The target is Natterin-4 from Zophobas morio.

Target sequence: MAHHSSFDWVNSCVTDGKVPPMAIQMGVDAQGHANFIGRAHFNGELAPVHVVPAKRAAYVANYGKEHRVDSYQVLCATNLHWVPSHGGHVPPGAVQAGHNKDGAPLYVGRAFHAGSWIIGKIHPKFGVCLIPAHGKEVTVSNYEALVSNS

Starting minibinder: MSARFNKVVAESSKLLKGMPKEVLKDPEAVMGAFYKIAKKELSSKDERKSLLRVMGMVAAIAAMEKAPEEENEKIQKRYFAARDKYLKLLD

Predicted complex (target, then binder):
């Protein structure tokens, strides 16, 4: 059997306090809480979400602010990997979470910030990656893109 | 990105934090200042463009924080238009 990437977006919400089977754990935060990759509709976007089940919380970055979301989809997958990137670029096979208000694609990214890896949106049209952190939408030029092997 | 680039981003962000609302209302002037900083402080075209992309987003956010929320899309469009003008000058 050939090894290949597969993934699915599975509905979830903060009241579960847990994630679906096969959810990819992105890492742990500075407090030891496991974190996961999500996406949610917010303010006309379908955007990556940073999911922390132990806190019963999930966060999205939008227009300069960090926002909580209560309902989202969690990424359940096998054989994905992280690839360093910058400047809004994504490598071939990058996982698209959704789109911005204007229909431009948004990809799953992560960046190391204040001691934690945080899930955010890679925005090729804007040439940056944007992560939710400490009440703010933080702009980063260097990030890792999530990539599938197909 | 180099250590030099990271230092220039940090210094540019500090300069932006000191800008009053009246200055932030002029995206062409703000992005022009960052264009001059990029040309002066960075030698790589890729790093110069990256500075303008980052600072364009950060400046737009700073301006939106000092304006009514309903103006957010307009402010962002104006900043990205100014940024893109200066990005072309780096080509």
């Amino acid at each position: 059997m050939a090894h290949h990437s597969s993934f699915d977006w599975v509905n979830s919400c903060v009241t579960d306090g847990k994630v679906p089977p096969m959810a990819i754990q992105m890492g742990v935060d500075a407090q030891g809480h496991a974190n996961f990759i999500g996406r949610a509709h917010f303010n006309g976007e379908l955007a990556p979400v940073h999911v922390v089940p132990a806190k019963r919380a999930a966060y999205v970055a939008n227009y300069g602010k960090e926002h909580r979301v209560d309902s989202y989809q969690v990424l359940c997958a096998t054989n994905l990997h992280w690839v360093p990137s910058h400047g809004g670029h994504v490598p071939p096979g990058a996982v698209q979470a959704g789109h911005n208000k204007d229909g431009a694609p948004l990809y799953v990214g992560r960046a190391f910030h204040a001691g934690s890896w945080i899930i955010g949106k890679i925005h090729p049209k804007f040439g940056v990656c944007l992560i939710p952190a400490h009440g703010k939408e933080v702009t980063v030029s260097n990030y890792e893109a999530l990539v599938s092997n197909s | 990105m180099s250590a030099r680039f990271n230092k220039v981003v940090a210094e540019s962000s500090k300069l932006l934090k000191g800008m009053p609302k009246e200055v932030l209302k002029d995206p062409e002037a703000v992005m022009g200042a960052f264009y001059k900083i990029a040309k002066k402080e960075l030698s790589s075209k890729d790093e110069r463009k990256s500075l303008l992309r980052v600072m364009g987003m950060v400046a737009a956010i700073a301006a939106m924080e000092k304006a009514p929320e309903e103006e957010n899309e307009k402010i962002q469009k104006r900043y990205f238009a100014a940024r893109d003008k200066y990005l072309k000058l780096l080509d």

All structures and binding effects here are computed predictions, not measurements.

Does M1Q+F80N help or hurt binding? In the starting binder, the first parent, loop residue M1 rests against target H86 and N142, and F80 in helix 5 against target F126.

Result: It is predicted to hurt, so the parent stays. No reliable binding pose emerges. Losing nonpolar contact may be the cause, but neither change can be singled out.

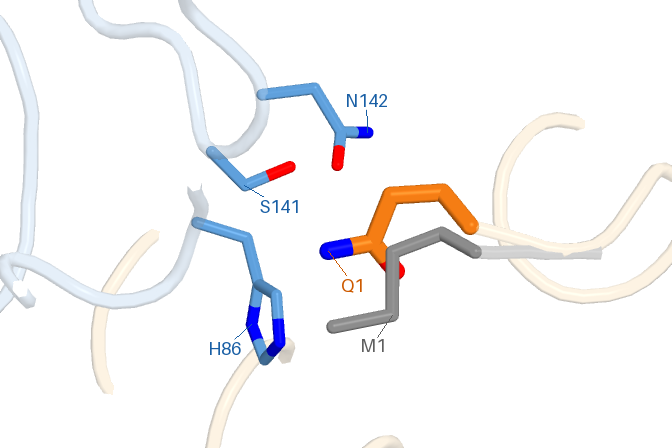
M1Q overlaid on the parent's pose near target H86, S141 and N142, with the old side chain gray, the new one orange and target residues blue. Throughout, dashed lines are the polar contacts of just the one model drawn; a bond that most other predictions lack is treated as absent in the text.

Is D46E+R53K helpful, harmful or neutral? In binder helix 4, D46 only grazes target H86, while R53 lies against target G127.

Result: Helpful, by prediction, and this becomes the parent. E46 packs against target H86 and hydrogen-bonds to it, while K53 keeps the G127 contact. Glutamate's extra reach may matter, though the changes are not tested separately.

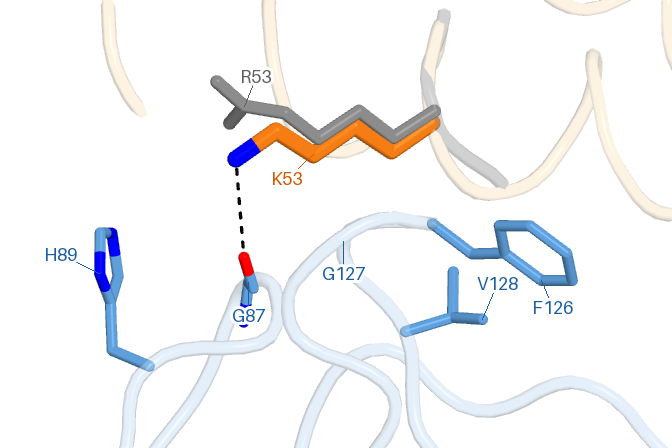
R53K beside target G87, H89, F126, G127 and V128.

Could Q76W+F80I boost affinity? Both helix 5 residues touch target F126, and Q76 also meets target Y63.

Result: No, predicted binding falls, and the parent stays. The binder cannot be placed with confidence. Bulky tryptophan or branched isoleucine may fit poorly against these rings.

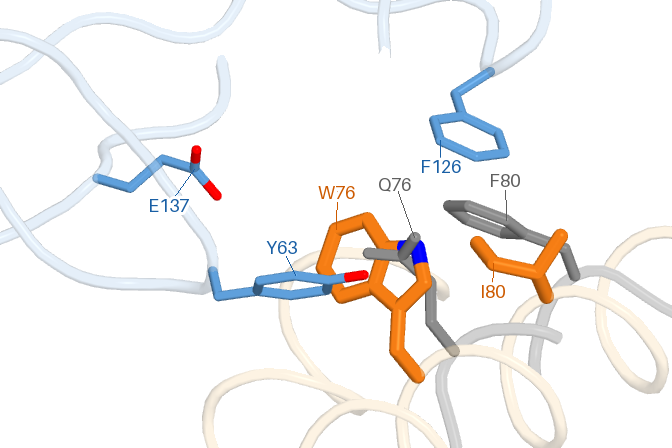
Q76W+F80I with target Y63, F126 and E137.

Does the S50D design bind more tightly than the parent? S50, in helix 4, has no lasting contact with the target.

Result: Yes, it is predicted to bind far more tightly, and the change is kept. D50 hydrogen-bonds to target H86. A carboxylate is a good acceptor for a histidine NH, which probably gives the binder a new anchor.

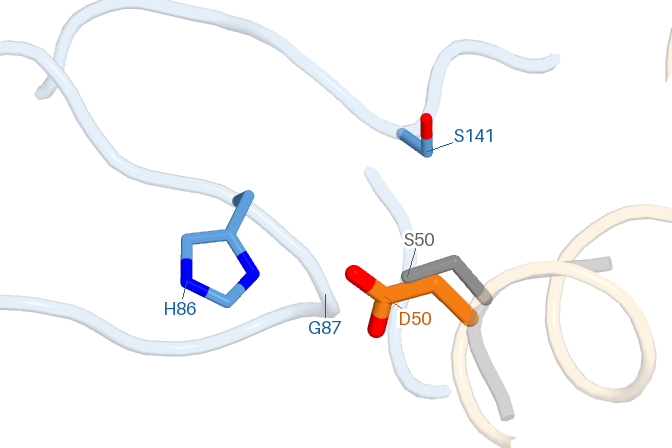
S50D near target H86, G87 and S141.

Does F80M hurt or help binding? The binder's F80 sits against the ring of target F126.

Result: It helps predicted binding and is carried forward. M80 still meets target F126, and binder M57 and R83 now pack there too. Flexible methionine may let its neighbors settle around the ring while keeping the patch nonpolar.

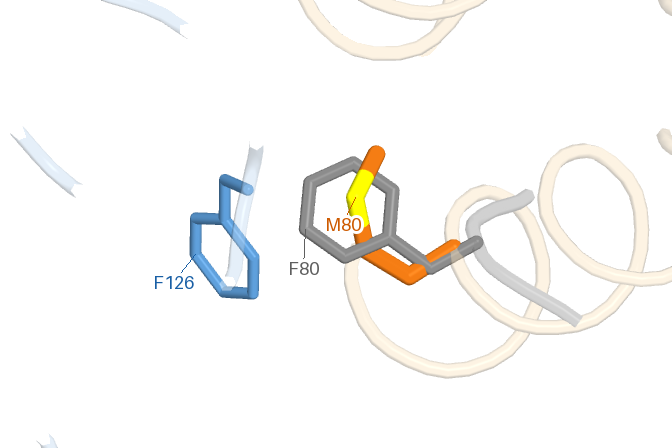
F80M next to target F126.

How does R83D rate: helpful, harmful or neutral? R83, in helix 5, leans on target F126 and hydrogen-bonds to the backbone of target K125 and F126.

Result: Harmful in the prediction, so R83 stays. The binder adopts a different pose, with D83 hydrogen-bonded to target Y63. A short, negative side chain probably suits neither the F126 ring nor the nearby backbone carbonyls.

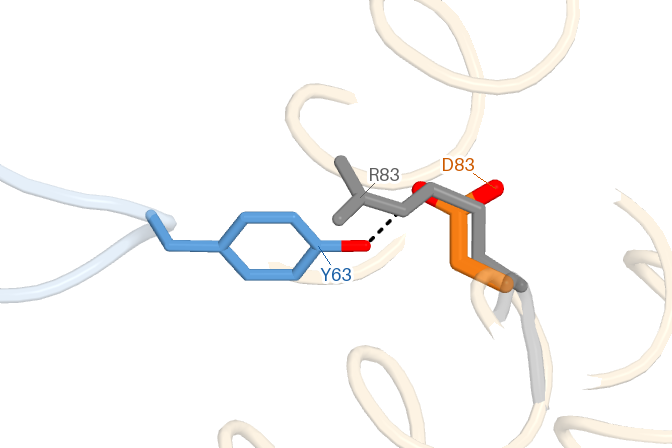
R83D near target Y63, with the parent overlaid on the new pose.

Could Q76L+R83L strengthen binding? Binder Q76 touches target Y63 and F126, while R83 has its F126 packing and its bonds to the target backbone.

Result: No, predicted binding stays about level, and the parent is retained. L76 keeps both aromatic contacts, and L83 lies against target K125 and F126. Binder K53 trades target G127 for F126, and binder V54 gains target V128 and S141. Nonpolar contact may offset the lost hydrogen bonds.

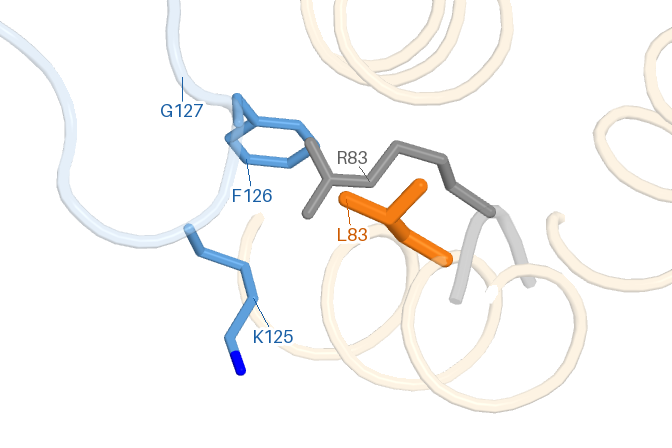
R83L beside target K125, F126 and G127.

Does the A67G design hold the target more tightly than the parent does? A67 sits in a binder loop and makes no consistent target contact.

Result: No, far less tightly by prediction, so A67 stays. No dependable pose is found. Contacts do not explain this, though glycine may loosen the link between helices 4 and 5.

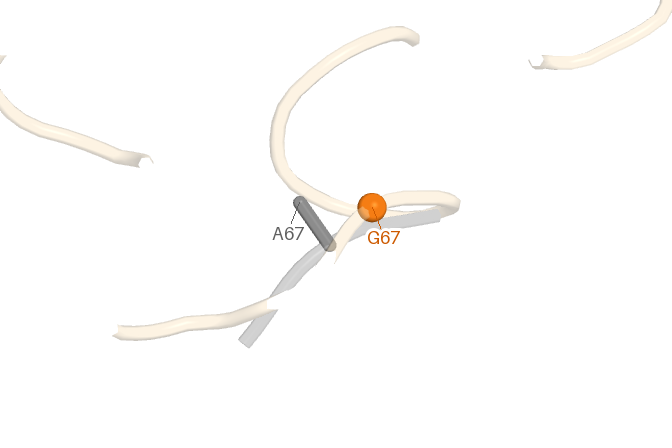
A67G overlaid on the parent's pose, with no target residue near enough to draw.

Does K53S help or hurt? Binder K53 lies against target G87 and G127 and hydrogen-bonds to the G87 backbone.

Result: It hurts predicted binding greatly and is dropped. S53 touches only target G127, and binder E46 and R83 lose their packing against target H86 and F126, respectively. Serine seems too short to span the two glycines and reach the exposed backbone.

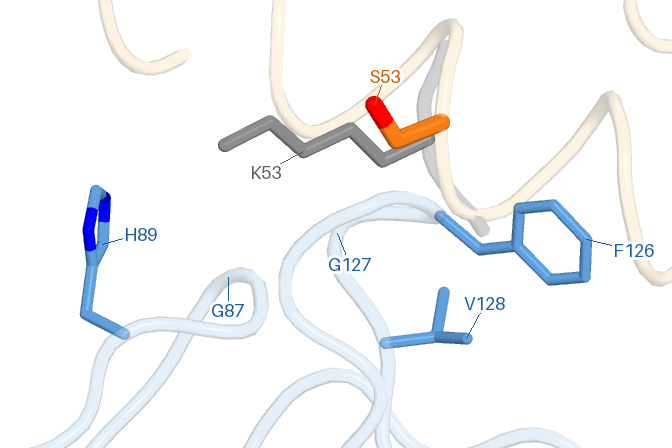
K53S among target G87, H89, F126, G127 and V128.

Would you rate F5I helpful, harmful or neutral? F5, in binder helix 1, rests on target S141.

Result: Very harmful, as computed, so F5 stays. The design has no convincing pose. One lost contact hardly explains so much, and the ring may also brace the binder's own fold.

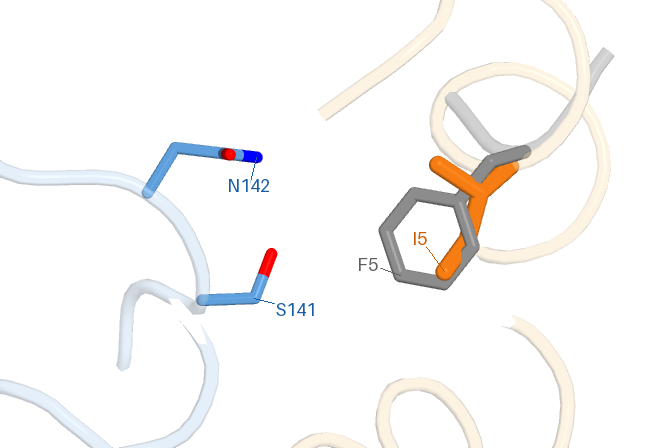
F5I overlaid on the parent's pose near target S141 and N142.

Could E65N raise affinity? E65, in helix 4, forms a salt bridge with target K136.

Result: No, binding is expected to stay about level, and the parent stands. N65 finds no regular partner, and the bridge from binder E69 to target K65 also disappears. These charge pairs may add little, as is common where water competes for them.

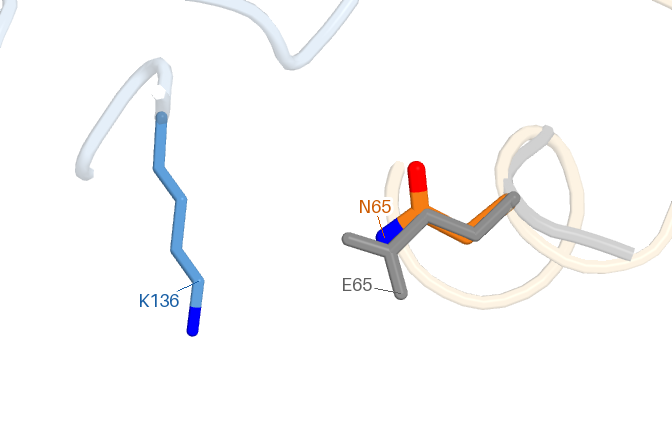
E65N near target K136.

Does E46Y+V58Q give tighter binding than the parent? In helix 4, E46 touches target H86 and now hydrogen-bonds to target H89, while V58 meets target T139.

Result: Yes, modelled binding is tighter, and this becomes the parent. Y46 has no stable target contact, and Q58 still touches target T139. Binder V54 gains target S141, and binder M57 gains target V128. Helix 4 may sit more snugly, but neither change can take sole credit.

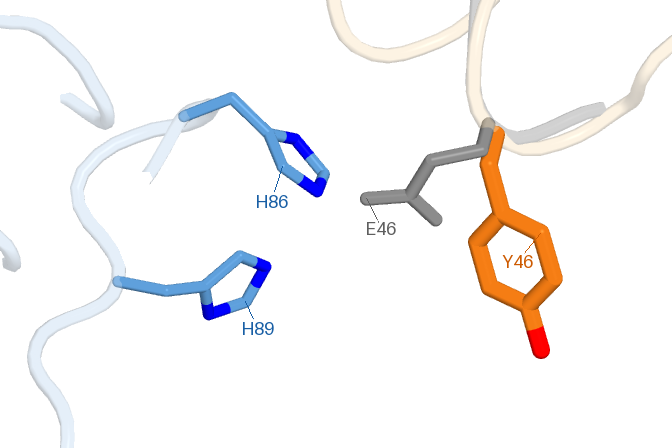
E46Y with target H86 and H89.

Does Y46E+I61Q hurt or help? Binder Y46 lacks a steady partner, and I61, also in helix 4, lies against target G64 and E137.

Result: It is predicted to help, and both changes are kept. E46 again packs against target H86 and hydrogen-bonds to it. Q61 hydrogen-bonds to target T139 and to both the backbone and side chain of E137. An amide, able to donate and accept, plausibly suits this polar strand, although the restored glutamate may also contribute.

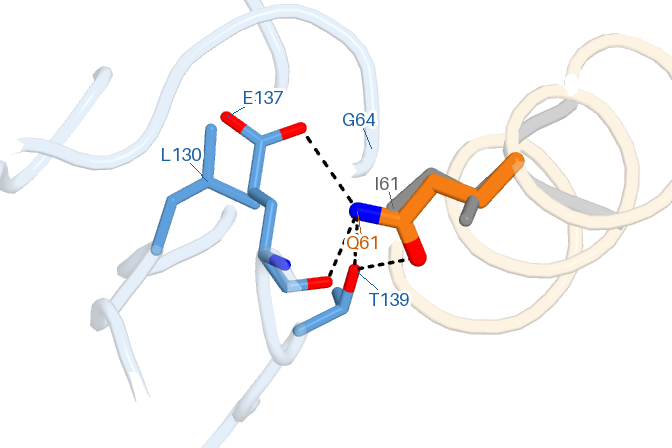
I61Q among target G64, L130, E137 and T139.

Is D50K helpful, harmful or neutral? Binder D50 hydrogen-bonds to target H86.

Result: Strongly harmful in the prediction, so D50 stays. The pose shifts, and K50 forms a salt bridge with target D70. Binder F5 and E46 lose their packing against target S141 and H86, and binder K53 loses its bond to target G87. The new bridge apparently cannot repay these losses.

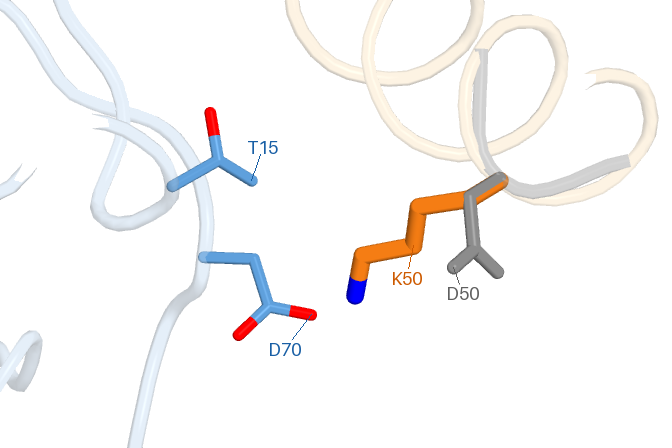
D50K near target T15 and D70, with the parent overlaid on the new pose.

Could N72Y+R83M boost binding? In helix 5, N72 touches target Y63, while R83 rests on target F126 and hydrogen-bonds to its backbone.

Result: No, computed binding is about the same, and the parent stays. Y72 and M83 keep the respective ring contacts, and binder M57 gains target L130. As with leucine, packing at position 83 may make the backbone bond dispensable.

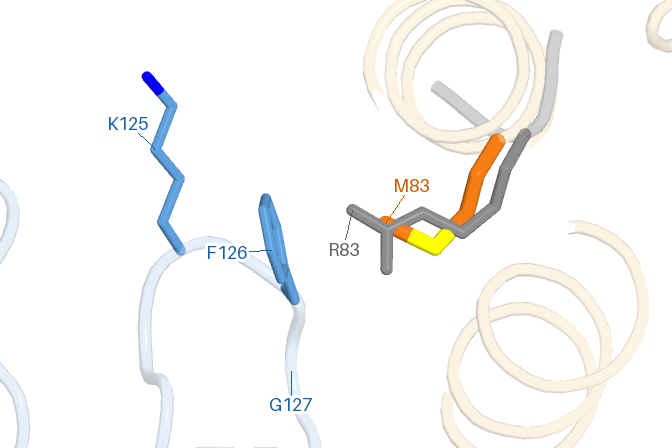
R83M beside target K125, F126 and G127.

The best design overall carries D46E+S50D+R53K+V58Q+I61Q+F80M. It is predicted to bind far better than the start, with a confidently modelled interface.

Final sequence: MSARFNKVVAESSKLLKGMPKEVLKDPEAVMGAFYKIAKKELSSKEERKDLLKVMGMQAAQAAMEKAPEEENEKIQKRYMAARDKYLKLLD

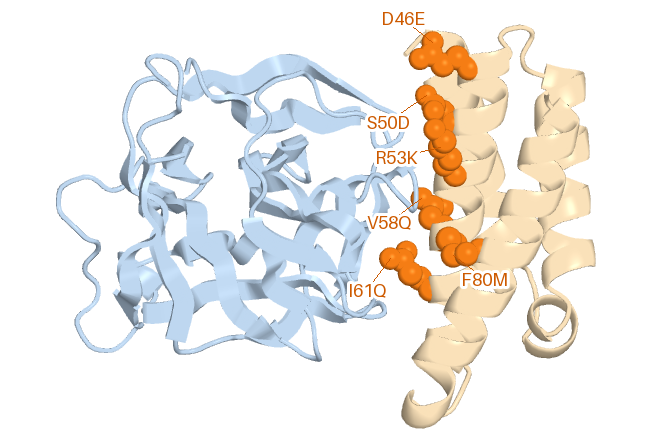
The final complex, with the target pale blue, the binder pale orange and side chains that differ from the start as orange spheres.

The predictions favor a binder whose helix 4 offers well-placed polar groups. The clearest are aspartate at 50 for target H86 and a long donor, here lysine, at 53 for the backbone of target G87. Glutamate at 46, facing target H86, and glutamine at 61, facing target E137 and T139, also look useful, but like glutamine at 58 they are supported only by paired changes.

Around target F126, the predictions favor long, flexible side chains with nonpolar surface: binder M57, M80 and R83. Leucine or methionine at 83 appears tolerated in the pairs tried, and the salt bridge at binder position 65 seems optional. They disfavor lysine at 50, serine at 53 and aspartate at 83, as well as the pairs that put asparagine or isoleucine at 80. They also favor keeping binder F5 and A67, despite their sparse or absent target contacts.